The target was the endoribonuclease YbeY from Halalkalibacterium halodurans.

Target sequence: MNIQIDMIDHTDTLTEKQETLIRELLHEAARYEKLAEGTYELSLSFVSDEEIQELNRDYRGKDQPTDVISFALNEVGEGEQPVEPEAGTPNLLGDIIVSIPRCQEQAEAYGHSFERELAFLIVHGFLHLLGYDHMSEDEEKKMFMRQEDILTAYGLTRS

Starting minibinder sequence: HVTLEELKTRSVFLFNGADELLREVRKRAPTAGGEEAKMLQRLRQTAKTVMHDSYQVFIAARKNPDNQKKMKAFSAILDDLQQALEDAFAEFN

Structure prediction before any mutation:
């Protein structure tokens, strides 16, 4: 299984080490979720609070700040089955957008490292691209547990 | 002269139009078979590509707002995405 990750950092704050961590994390998340063999593609954008609010407004119709946005391109409707792409073409999962300042604030507030909080937000967005949802209390618990399991499997603990 | 604001407006328009096509395909797909099902799958892939690429054009353009050569190239990409989306809607209808 191969995950092609297109990263762009508008804040110019991420280090090469942090970019490597993100790529390794997403490969671990994909392995943990037992994605079928093939090529997958997603993008990660790292932006300011002002920019994520603008993107949320313009692309989502919600004029409010947030820590992460995902554009899940493989969502299926009620009663619909997921459709695999043609052989040899990447499965385009979608886009994840993260606010770096919000991540920094949350890391400080929770007593985590920045890397731990960044990983948490990215895995959250990734699970949304895979079709996880938190419309019910049970779904929220499953999603949260899955996020924590992935972080633990990669070797990132809460402290 | 291509401005970042023009690219954003076009990007958002194409993103939302492709999202609409995706929702319409989703409504029709459960009852489709044969050639209609194959068509709807192609249109689904077109919609996904337009949504992703229109967003990517804007986010990339914002990183380089003063480079008119790149801005014109981004505009041309949006032209191609617009044509693809128009063709997809024509086939859907």
């Amino acid at each position: 299984m191969n995950i092609q990750i297109d990263m762009i950092d508008h804040t110019d704050t991420l280090t090469e080490k942090q970019e490597t961590l993100i790529r390794e994390l997403l490969h671990e998340a994909a392995r943990y979720e037992k994605l079928a063999e093939g090529t997958y593609e997603l993008s990660l954008s790292f932006v300011s609070d002002e920019e994520i609010q603008e993107l949320n407004r313009d692309y989502r119709g919600k004029d409010q700040p947030t820590d992460v946005i995902s554009f899940a391109l493989n969502e299926v409707g009620e009663g619909e089955q997921p459709v695999e792409p043609e052989a040899g073409t990447p499965n385009l999962l979608g886009d994840i957008i993260v606010s770096i300042p919000r991540c920094q604030e949350q890391a400080e507030a929770y007593g985590h490292s920045f890397e731990r909080e960044l990983a948490f937000l990215i895995v959250h967005g990734f699970l949304h691209l895979l079709g996880y949802d938190h419309m019910s209390e049970d779904e929220e618990k499953k999603m949260f547990m899955r996020q924590e399991d992935i972080l633990t499997a990669y070797g990132l603990t809460r402290s | 002269h291509v401005t970042l604001e023009e690219l954003k407006t076009r990007s958002v328009f194409l993103f939302n139009g492709a999202d609409e096509l995706l929702r319409e395909v989703r409504k029709r797909a459960p009852t489709a078979g044969g050639e209609e099902a194959k068509m709807l799958q192609r249109l689904r892939q077109t919609a996904k590509t337009v949504m992703h690429d229109s967003y990517q054009v804007f986010i990339a353009a914002r990183k380089n707002p003063d480079n008119q050569k790149k801005m014109k190239a981004f505009s041309a990409i949006l032209d191609d995405l617009q044509q693809a989306l128009e063709d997809a809607f024509a086939e859907f209808n």

All structures and binding outcomes here came from computation, and none was measured.

The first mutant combined Q41R and R62E, both on the binder's second helix. Gln41 had rested against the target's Val83, while Arg62 had lain against the target's His10 and formed salt bridges with its Glu51 and Glu54. Prediction placed the pair far below the starting design, which remained the running best. The mutant could not be positioned reliably on the target. A glutamate facing acidic side chains would probably be repelled, although Q41R may have contributed too.

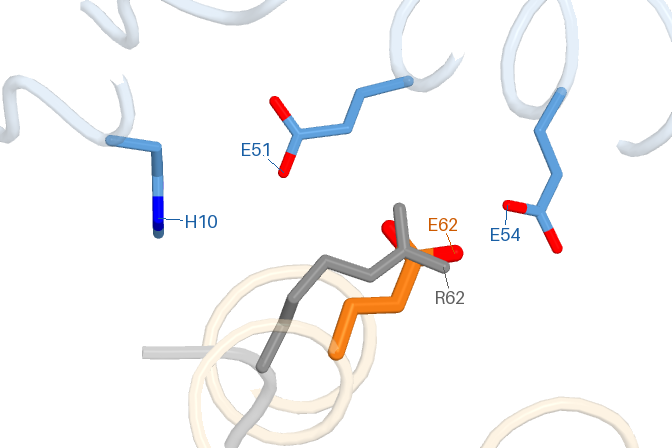
R62E beside the target's His10, Glu51 and Glu54, with the old side chain gray, the new one orange and target residues blue. Only one of the repeated predictions is pictured each time, with dashes for its possible hydrogen bonds; the text counts only contacts that most of the models share.

Next came H52K and F58Y, also on the second helix. His52 had touched the target's Leu73 and Leu92 and hydrogen-bonded to its Asp95; Phe58 had met the target's Leu55 and Tyr59. The computed verdict was a severely impaired binder. Lys52 formed a salt bridge with the target's Asp6 instead, and Tyr58 a hydrogen bond with its Glu54. Both had traded nonpolar packing for a polar contact, so either could have been responsible.

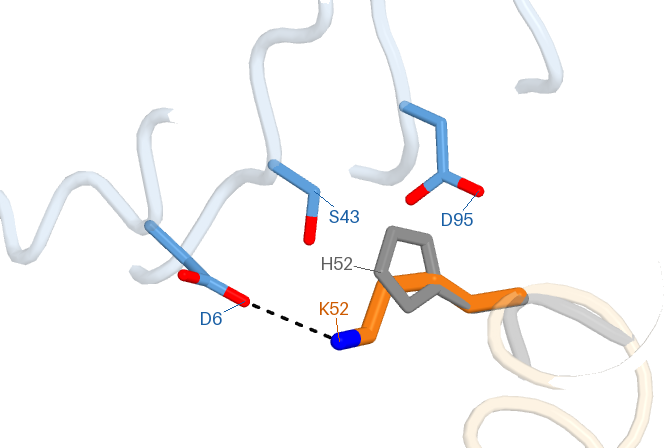
H52K near the target's Asp6, Ser43 and Asp95, with the old binder laid onto the new pose.

H52K was then made alone, again replacing the ring that sat against the target's Leu73, Leu92 and Asp95. This sequence was predicted to bind far more loosely than the running best. Lys52 again paired with the target's Asp6, the binder shifted, and its Gln41, Lys48 and Met51 all lost contacts. The lysine was therefore enough to cause a large loss. Apparently a new salt bridge could not replace the fit of the histidine.

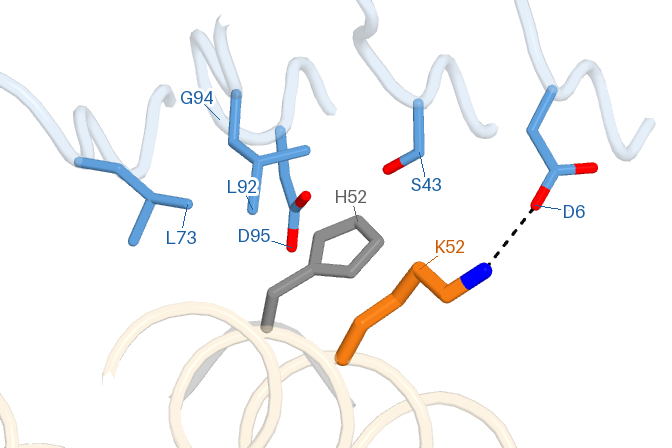
H52K among the target's Asp6, Ser43, Leu73, Leu92, Gly94 and Asp95.

Another mutant joined R26K on the first helix to I59V on the second. Arg26 had leaned on the target's Glu75 and hydrogen-bonded to its backbone. Ile59 had packed against the target's Ile8 and His10, with a backbone hydrogen bond to the latter. The result was a much weaker predicted hit than the running best. Lys26 only grazed the target's Glu80, and Val59 scarcely reached its Ile8 and His10. Both changes were chemically conservative, but each shortened a side chain, and lost reach at either site may have mattered.

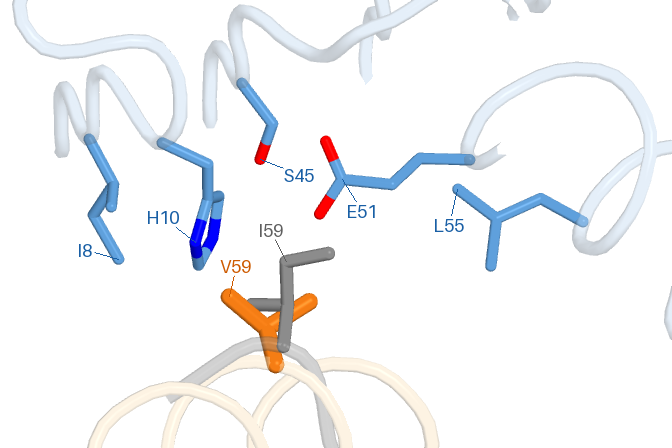
I59V with the target's Ile8, His10, Ser45, Glu51 and Leu55.

A29T, on the first helix, was tried together with F58Y. Ala29 had just brushed the target's Glu80, and Phe58 had rested on its Leu55 and Tyr59. The model suggested that the pair hindered recognition of the target. Thr29 settled against Glu80 and Tyr58 kept the old ring's partners, but the binder's Arg26 lost its hydrogen bond to the target's Glu75 backbone. That loss might explain the decline, though it could not be assigned to either change.

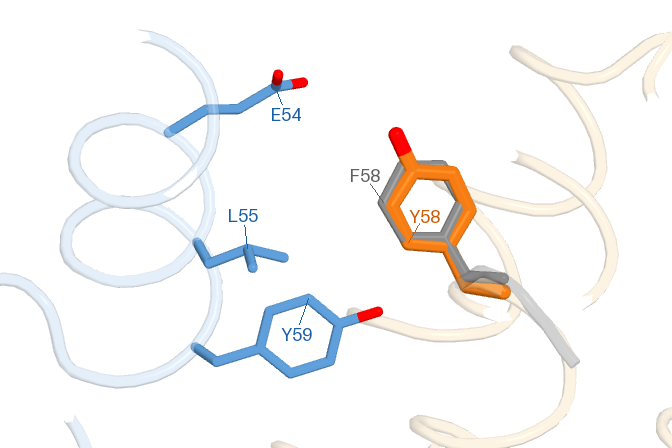
F58Y beside the target's Glu54, Leu55 and Tyr59.

I59Y put an aromatic ring in place of the isoleucine that touched the target's Ile8 and His10. The calculation ranked it far below the running best. No trustworthy bound arrangement emerged, so there were no new contacts to interpret. One plausible reading is that tyrosine was too bulky for the space.

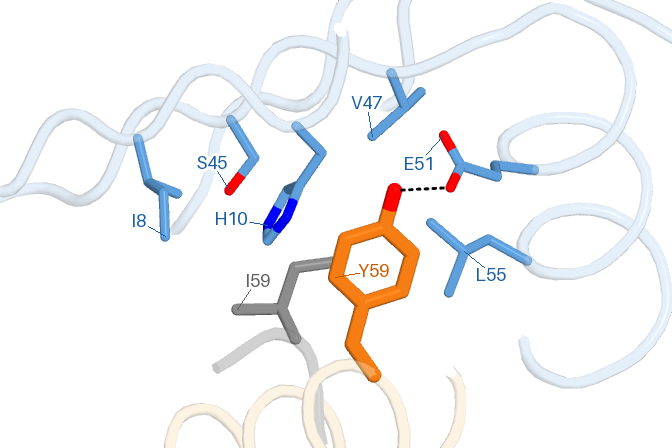
I59Y among the target's Ile8, His10, Ser45, Val47, Glu51 and Leu55.

K48Q removed a positive charge from the second helix, where Lys48 had lain along the target's Leu73 and hydrogen-bonded to its Asn74. The predicted verdict was a greatly impaired binder. Gln48 still touched Leu73 but bonded to the backbone of the target's Glu75, and the binder's Gln41, Met51 and His52 each lost packing. Lysine may have held this target loop in a favorable arrangement that the mutant's new contacts did not match.

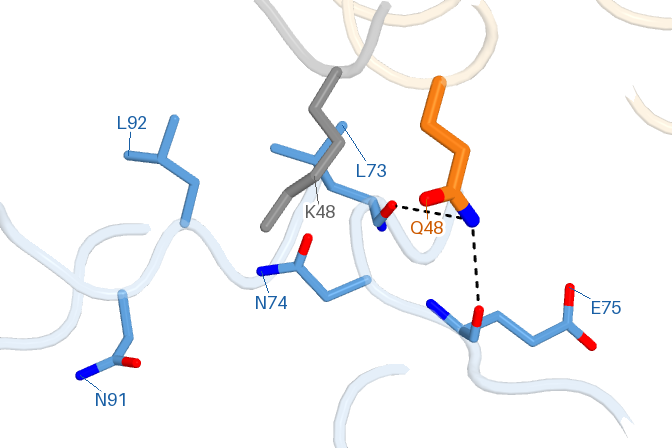
K48Q with the target's Leu73, Asn74, Glu75, Asn91 and Leu92.

H52Y enlarged the binder ring that met the target's Leu73, Leu92 and Asp95. The sequence containing it was expected to bind much more loosely than the running best. Tyr52 packed against the target's Leu73 and Gly94 without bonding to Asp95, and hydrogen bonds to the target's Asn74 and Glu75 were rearranged. As with lysine, the likely problem was losing a compact ring that could both pack and bond to Asp95.

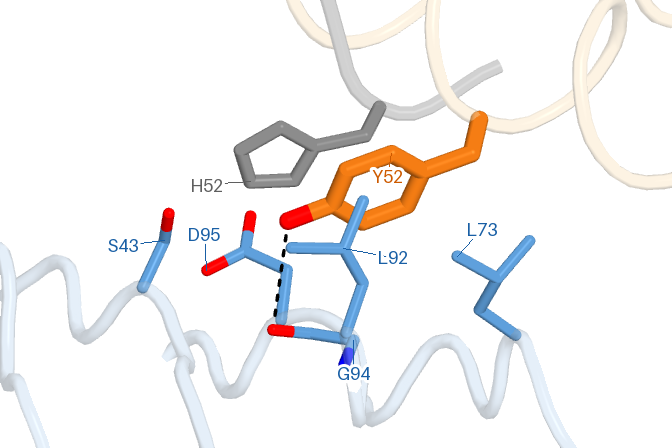
H52Y among the target's Ser43, Leu73, Leu92, Gly94 and Asp95.

The following mutant carried V12I and K63Y. On the first helix, Val12 had touched the target's Asp58 and Tyr59. On the second, Lys63 had packed against the target's Ile8 and His10, bonded to its Asp9 backbone and formed a salt bridge with its Asp12. This was a far weaker computed hit than the running best. Ile12 kept the same partners, whereas Tyr63 retained only His10 and bonded to the target's Glu51. Losing the lysine's polar contacts seemed the likelier cause, but neither change was tested alone.

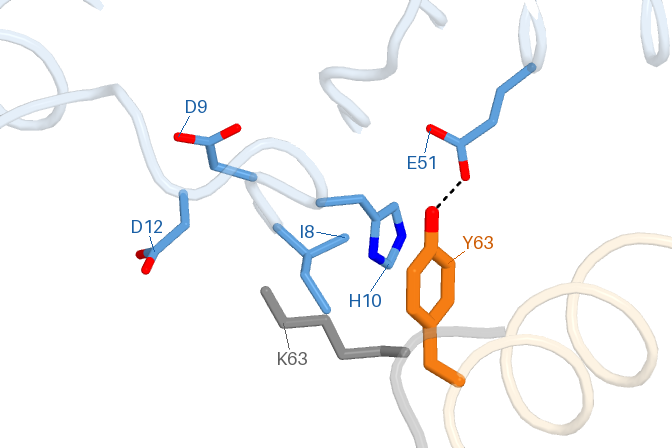
K63Y with the target's Ile8, Asp9, His10, Asp12 and Glu51.

F15I and H52W altered a ring on each helix. Phe15 had sat against the target's Tyr59 and Phe71, and His52 against its Leu73, Leu92 and Asp95. Modelling suggested that the combination badly hindered recognition. It gave no dependable placement of the binder. Tryptophan may have been too large for the histidine's site, and isoleucine may have covered the target's aromatic rings poorly.

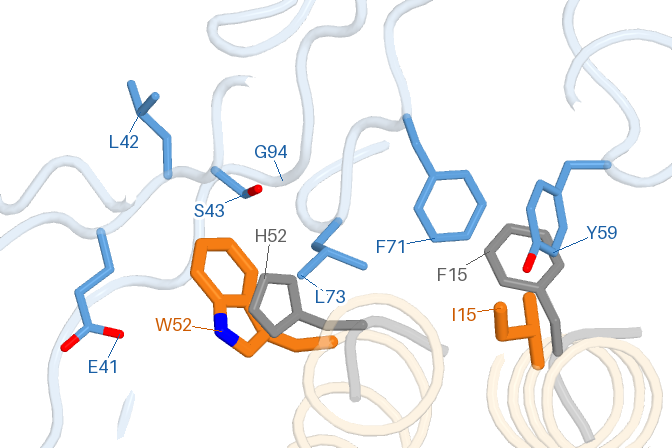
H52W and F15I with the target's Glu41, Leu42, Ser43, Tyr59, Phe71, Leu73 and Gly94.

K48L and R62S replaced two basic residues of the binder. Lys48 had engaged the target's Leu73 and Asn74, and Arg62 its His10, Glu51 and Glu54. Prediction put this mutant far beneath the running best. Its position on the target was uncertain, leaving only chemistry as a guide: a leucine side chain cannot hydrogen-bond to Asn74, and serine is probably too short to pack as arginine did.

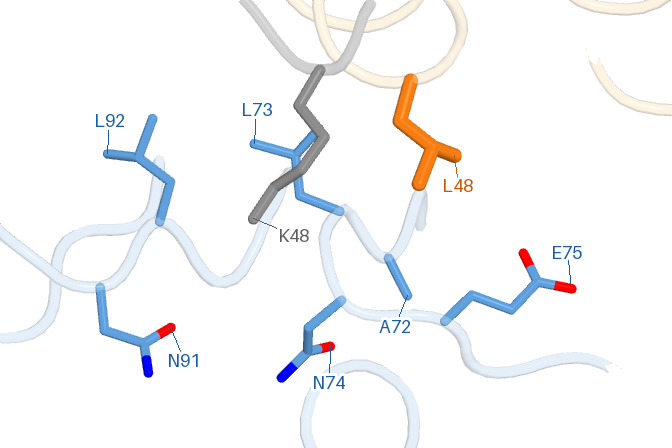
K48L beside the target's Ala72, Leu73, Asn74, Glu75, Asn91 and Leu92.

N16T was paired with R62M. Asn16, on the first helix, had made only glancing contact with the target's Asp58 and Tyr59, while Arg62 had packed against its His10 and Glu51 and formed salt bridges with Glu51 and Glu54. The mutant was a stronger predicted hit and became the running best, so both changes were carried forward. Thr16 made no lasting target contact. Met62 kept the packing without the salt bridges, and the binder's Ile59 gained contact with the target's Ser45. A long side chain able to pack may thus have mattered more than positive charge at position 62, consistent with the glutamate and serine mutants, although N16T could share the credit.

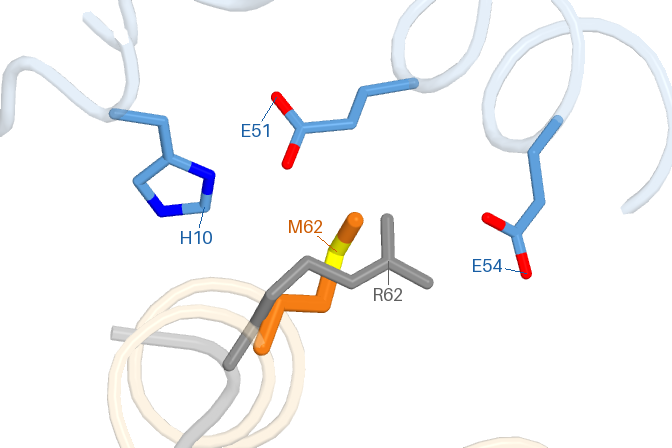
R62M beside the target's His10, Glu51 and Glu54.

On this new background, I59L moved the branch point of a side chain that had touched the target's His10 and Ser45. The model indicated poorer recognition than for the running best. Leu59 met the target's His10, Glu51 and Leu55, but the binder shifted, and its Lys48, Met51 and His52 lost contacts. Together with the valine and tyrosine mutants, this suggested a site sensitive to shape as well as size.

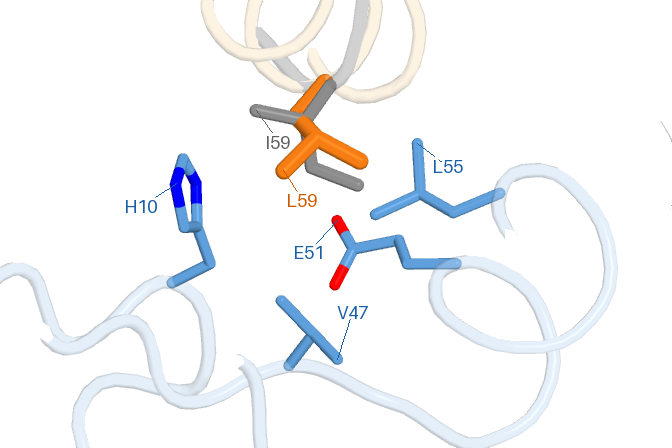
I59L near the target's His10, Val47, Glu51 and Leu55, with the old binder laid onto the new pose.

S11M lengthened a first-helix residue, Ser11, that had hydrogen-bonded to the target's Tyr59. Computation placed it far below the running best. No convincing complex was obtained, so contacts could not explain the loss. Methionine may simply have needed more room than was available beside that tyrosine.

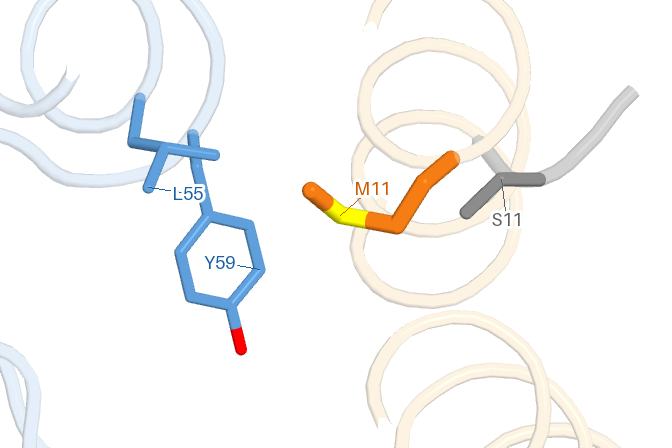
S11M with the target's Leu55 and Tyr59.

Y55N and F58W changed neighboring turns of the second helix. The binder's Tyr55 had hydrogen-bonded to the target's Ser45 and packed against its Leu55, Tyr59, Phe71, Asp95 and Ile97; the binder's Phe58 had shared Leu55 and Tyr59. The modelled verdict was an impaired binder. Asn55 touched the target's Phe71 and bonded to its Asp95, while Trp58 kept the old packing, added the target's Glu54 and bonded to its Asp58. A small polar residue probably covered this largely nonpolar patch less well, though the tryptophan's effect could not be separated.

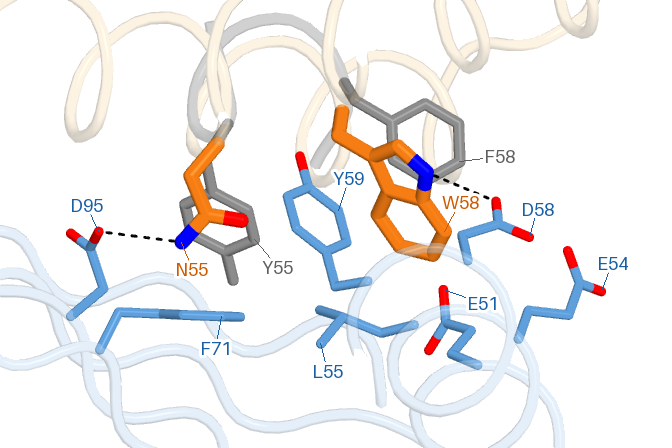
Y55N and F58W among the target's Glu51, Glu54, Leu55, Asp58, Tyr59, Phe71 and Asp95.

F15T was combined with Q56Y. Phe15 had covered the target's Tyr59 and Phe71, and Gln56, on the second helix, had hydrogen-bonded to its Ser43 and Asp95. This sequence was predicted to bind far less tightly than the running best. Thr15 reached only the target's Tyr59, and Tyr56 lay against its Asp6 and Ser43 without the former hydrogen bonds. Lost aromatic packing, lost polar contacts or both could have been the cause.

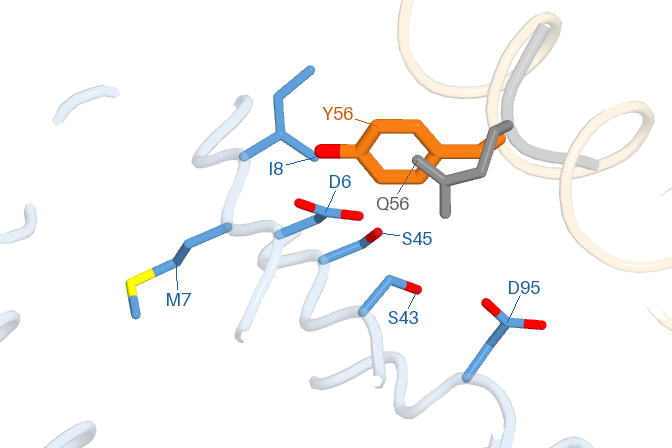
Q56Y with the target's Asp6, Met7, Ile8, Ser43, Ser45 and Asp95.

Y55L replaced the binder tyrosine that had bonded to the target's Ser45 and lain across its Leu55, Tyr59, Phe71, Asp95 and Ile97. It was a stronger predicted hit than the running best, and the change was kept. The new leucine packed against the target's Tyr59, Phe71 and Asp95. The binder's Arg44, His52 and Phe58 gained contacts with the target's Asn74, Asp95 and Glu54, respectively, although the binder's Ser11 and Ile59 lost hydrogen bonds. Leucine may have let its neighbors settle closer while preserving nonpolar cover that asparagine could not supply.

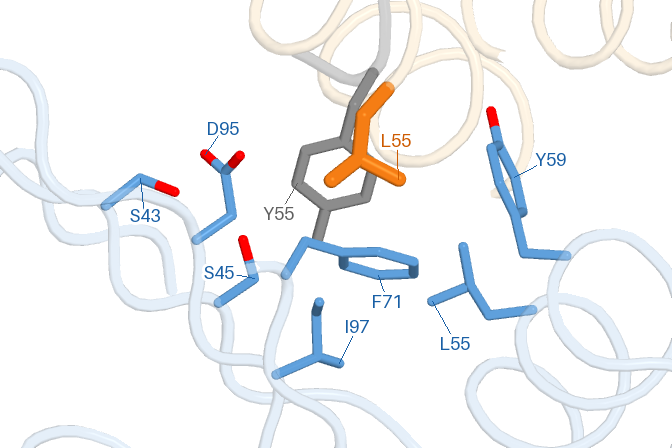
Y55L among the target's Ser43, Ser45, Leu55, Tyr59, Phe71, Asp95 and Ile97.

The best design overall carried N16T, Y55L and R62M. It ranked far above the start in the predictions, and its interface was modelled with confidence.

Final sequence: HVTLEELKTRSVFLFTGADELLREVRKRAPTAGGEEAKMLQRLRQTAKTVMHDSLQVFIAAMKNPDNQKKMKAFSAILDDLQQALEDAFAEFN

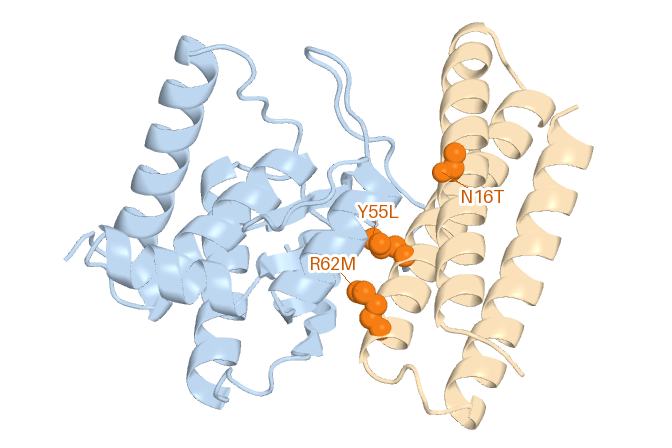
The whole final complex, with the target pale blue, the binder pale orange and the side chains changed by N16T, Y55L and R62M as orange spheres.

The predictions favored a binder whose second helix laid well-fitted nonpolar side chains along the target: leucine at 55 against the target's Tyr59 and Phe71, phenylalanine at 58 against its Leu55 and Tyr59, and isoleucine at 59 against its Ser45, Leu55 and Ile97. A long methionine at 62 suited the target's Glu51 and Glu54, though it was tested only alongside N16T. Histidine at 52, bonded to the target's Asp95, and lysine at 48, beside its Leu73, were preferred to every replacement tried. Support for keeping the binder's aromatic Phe15 and Phe58, hydrogen-bonding Gln56, and basic Arg26 and Lys63 was less direct, because they were changed only in pairs.

The predictions argued against a large side chain at binder position 11, a reshaped one at 59 and, more tentatively, a small polar one at 55 or a short or acidic one at 62. They also disfavored gaining a salt bridge or hydrogen bond at the expense of the surrounding packing.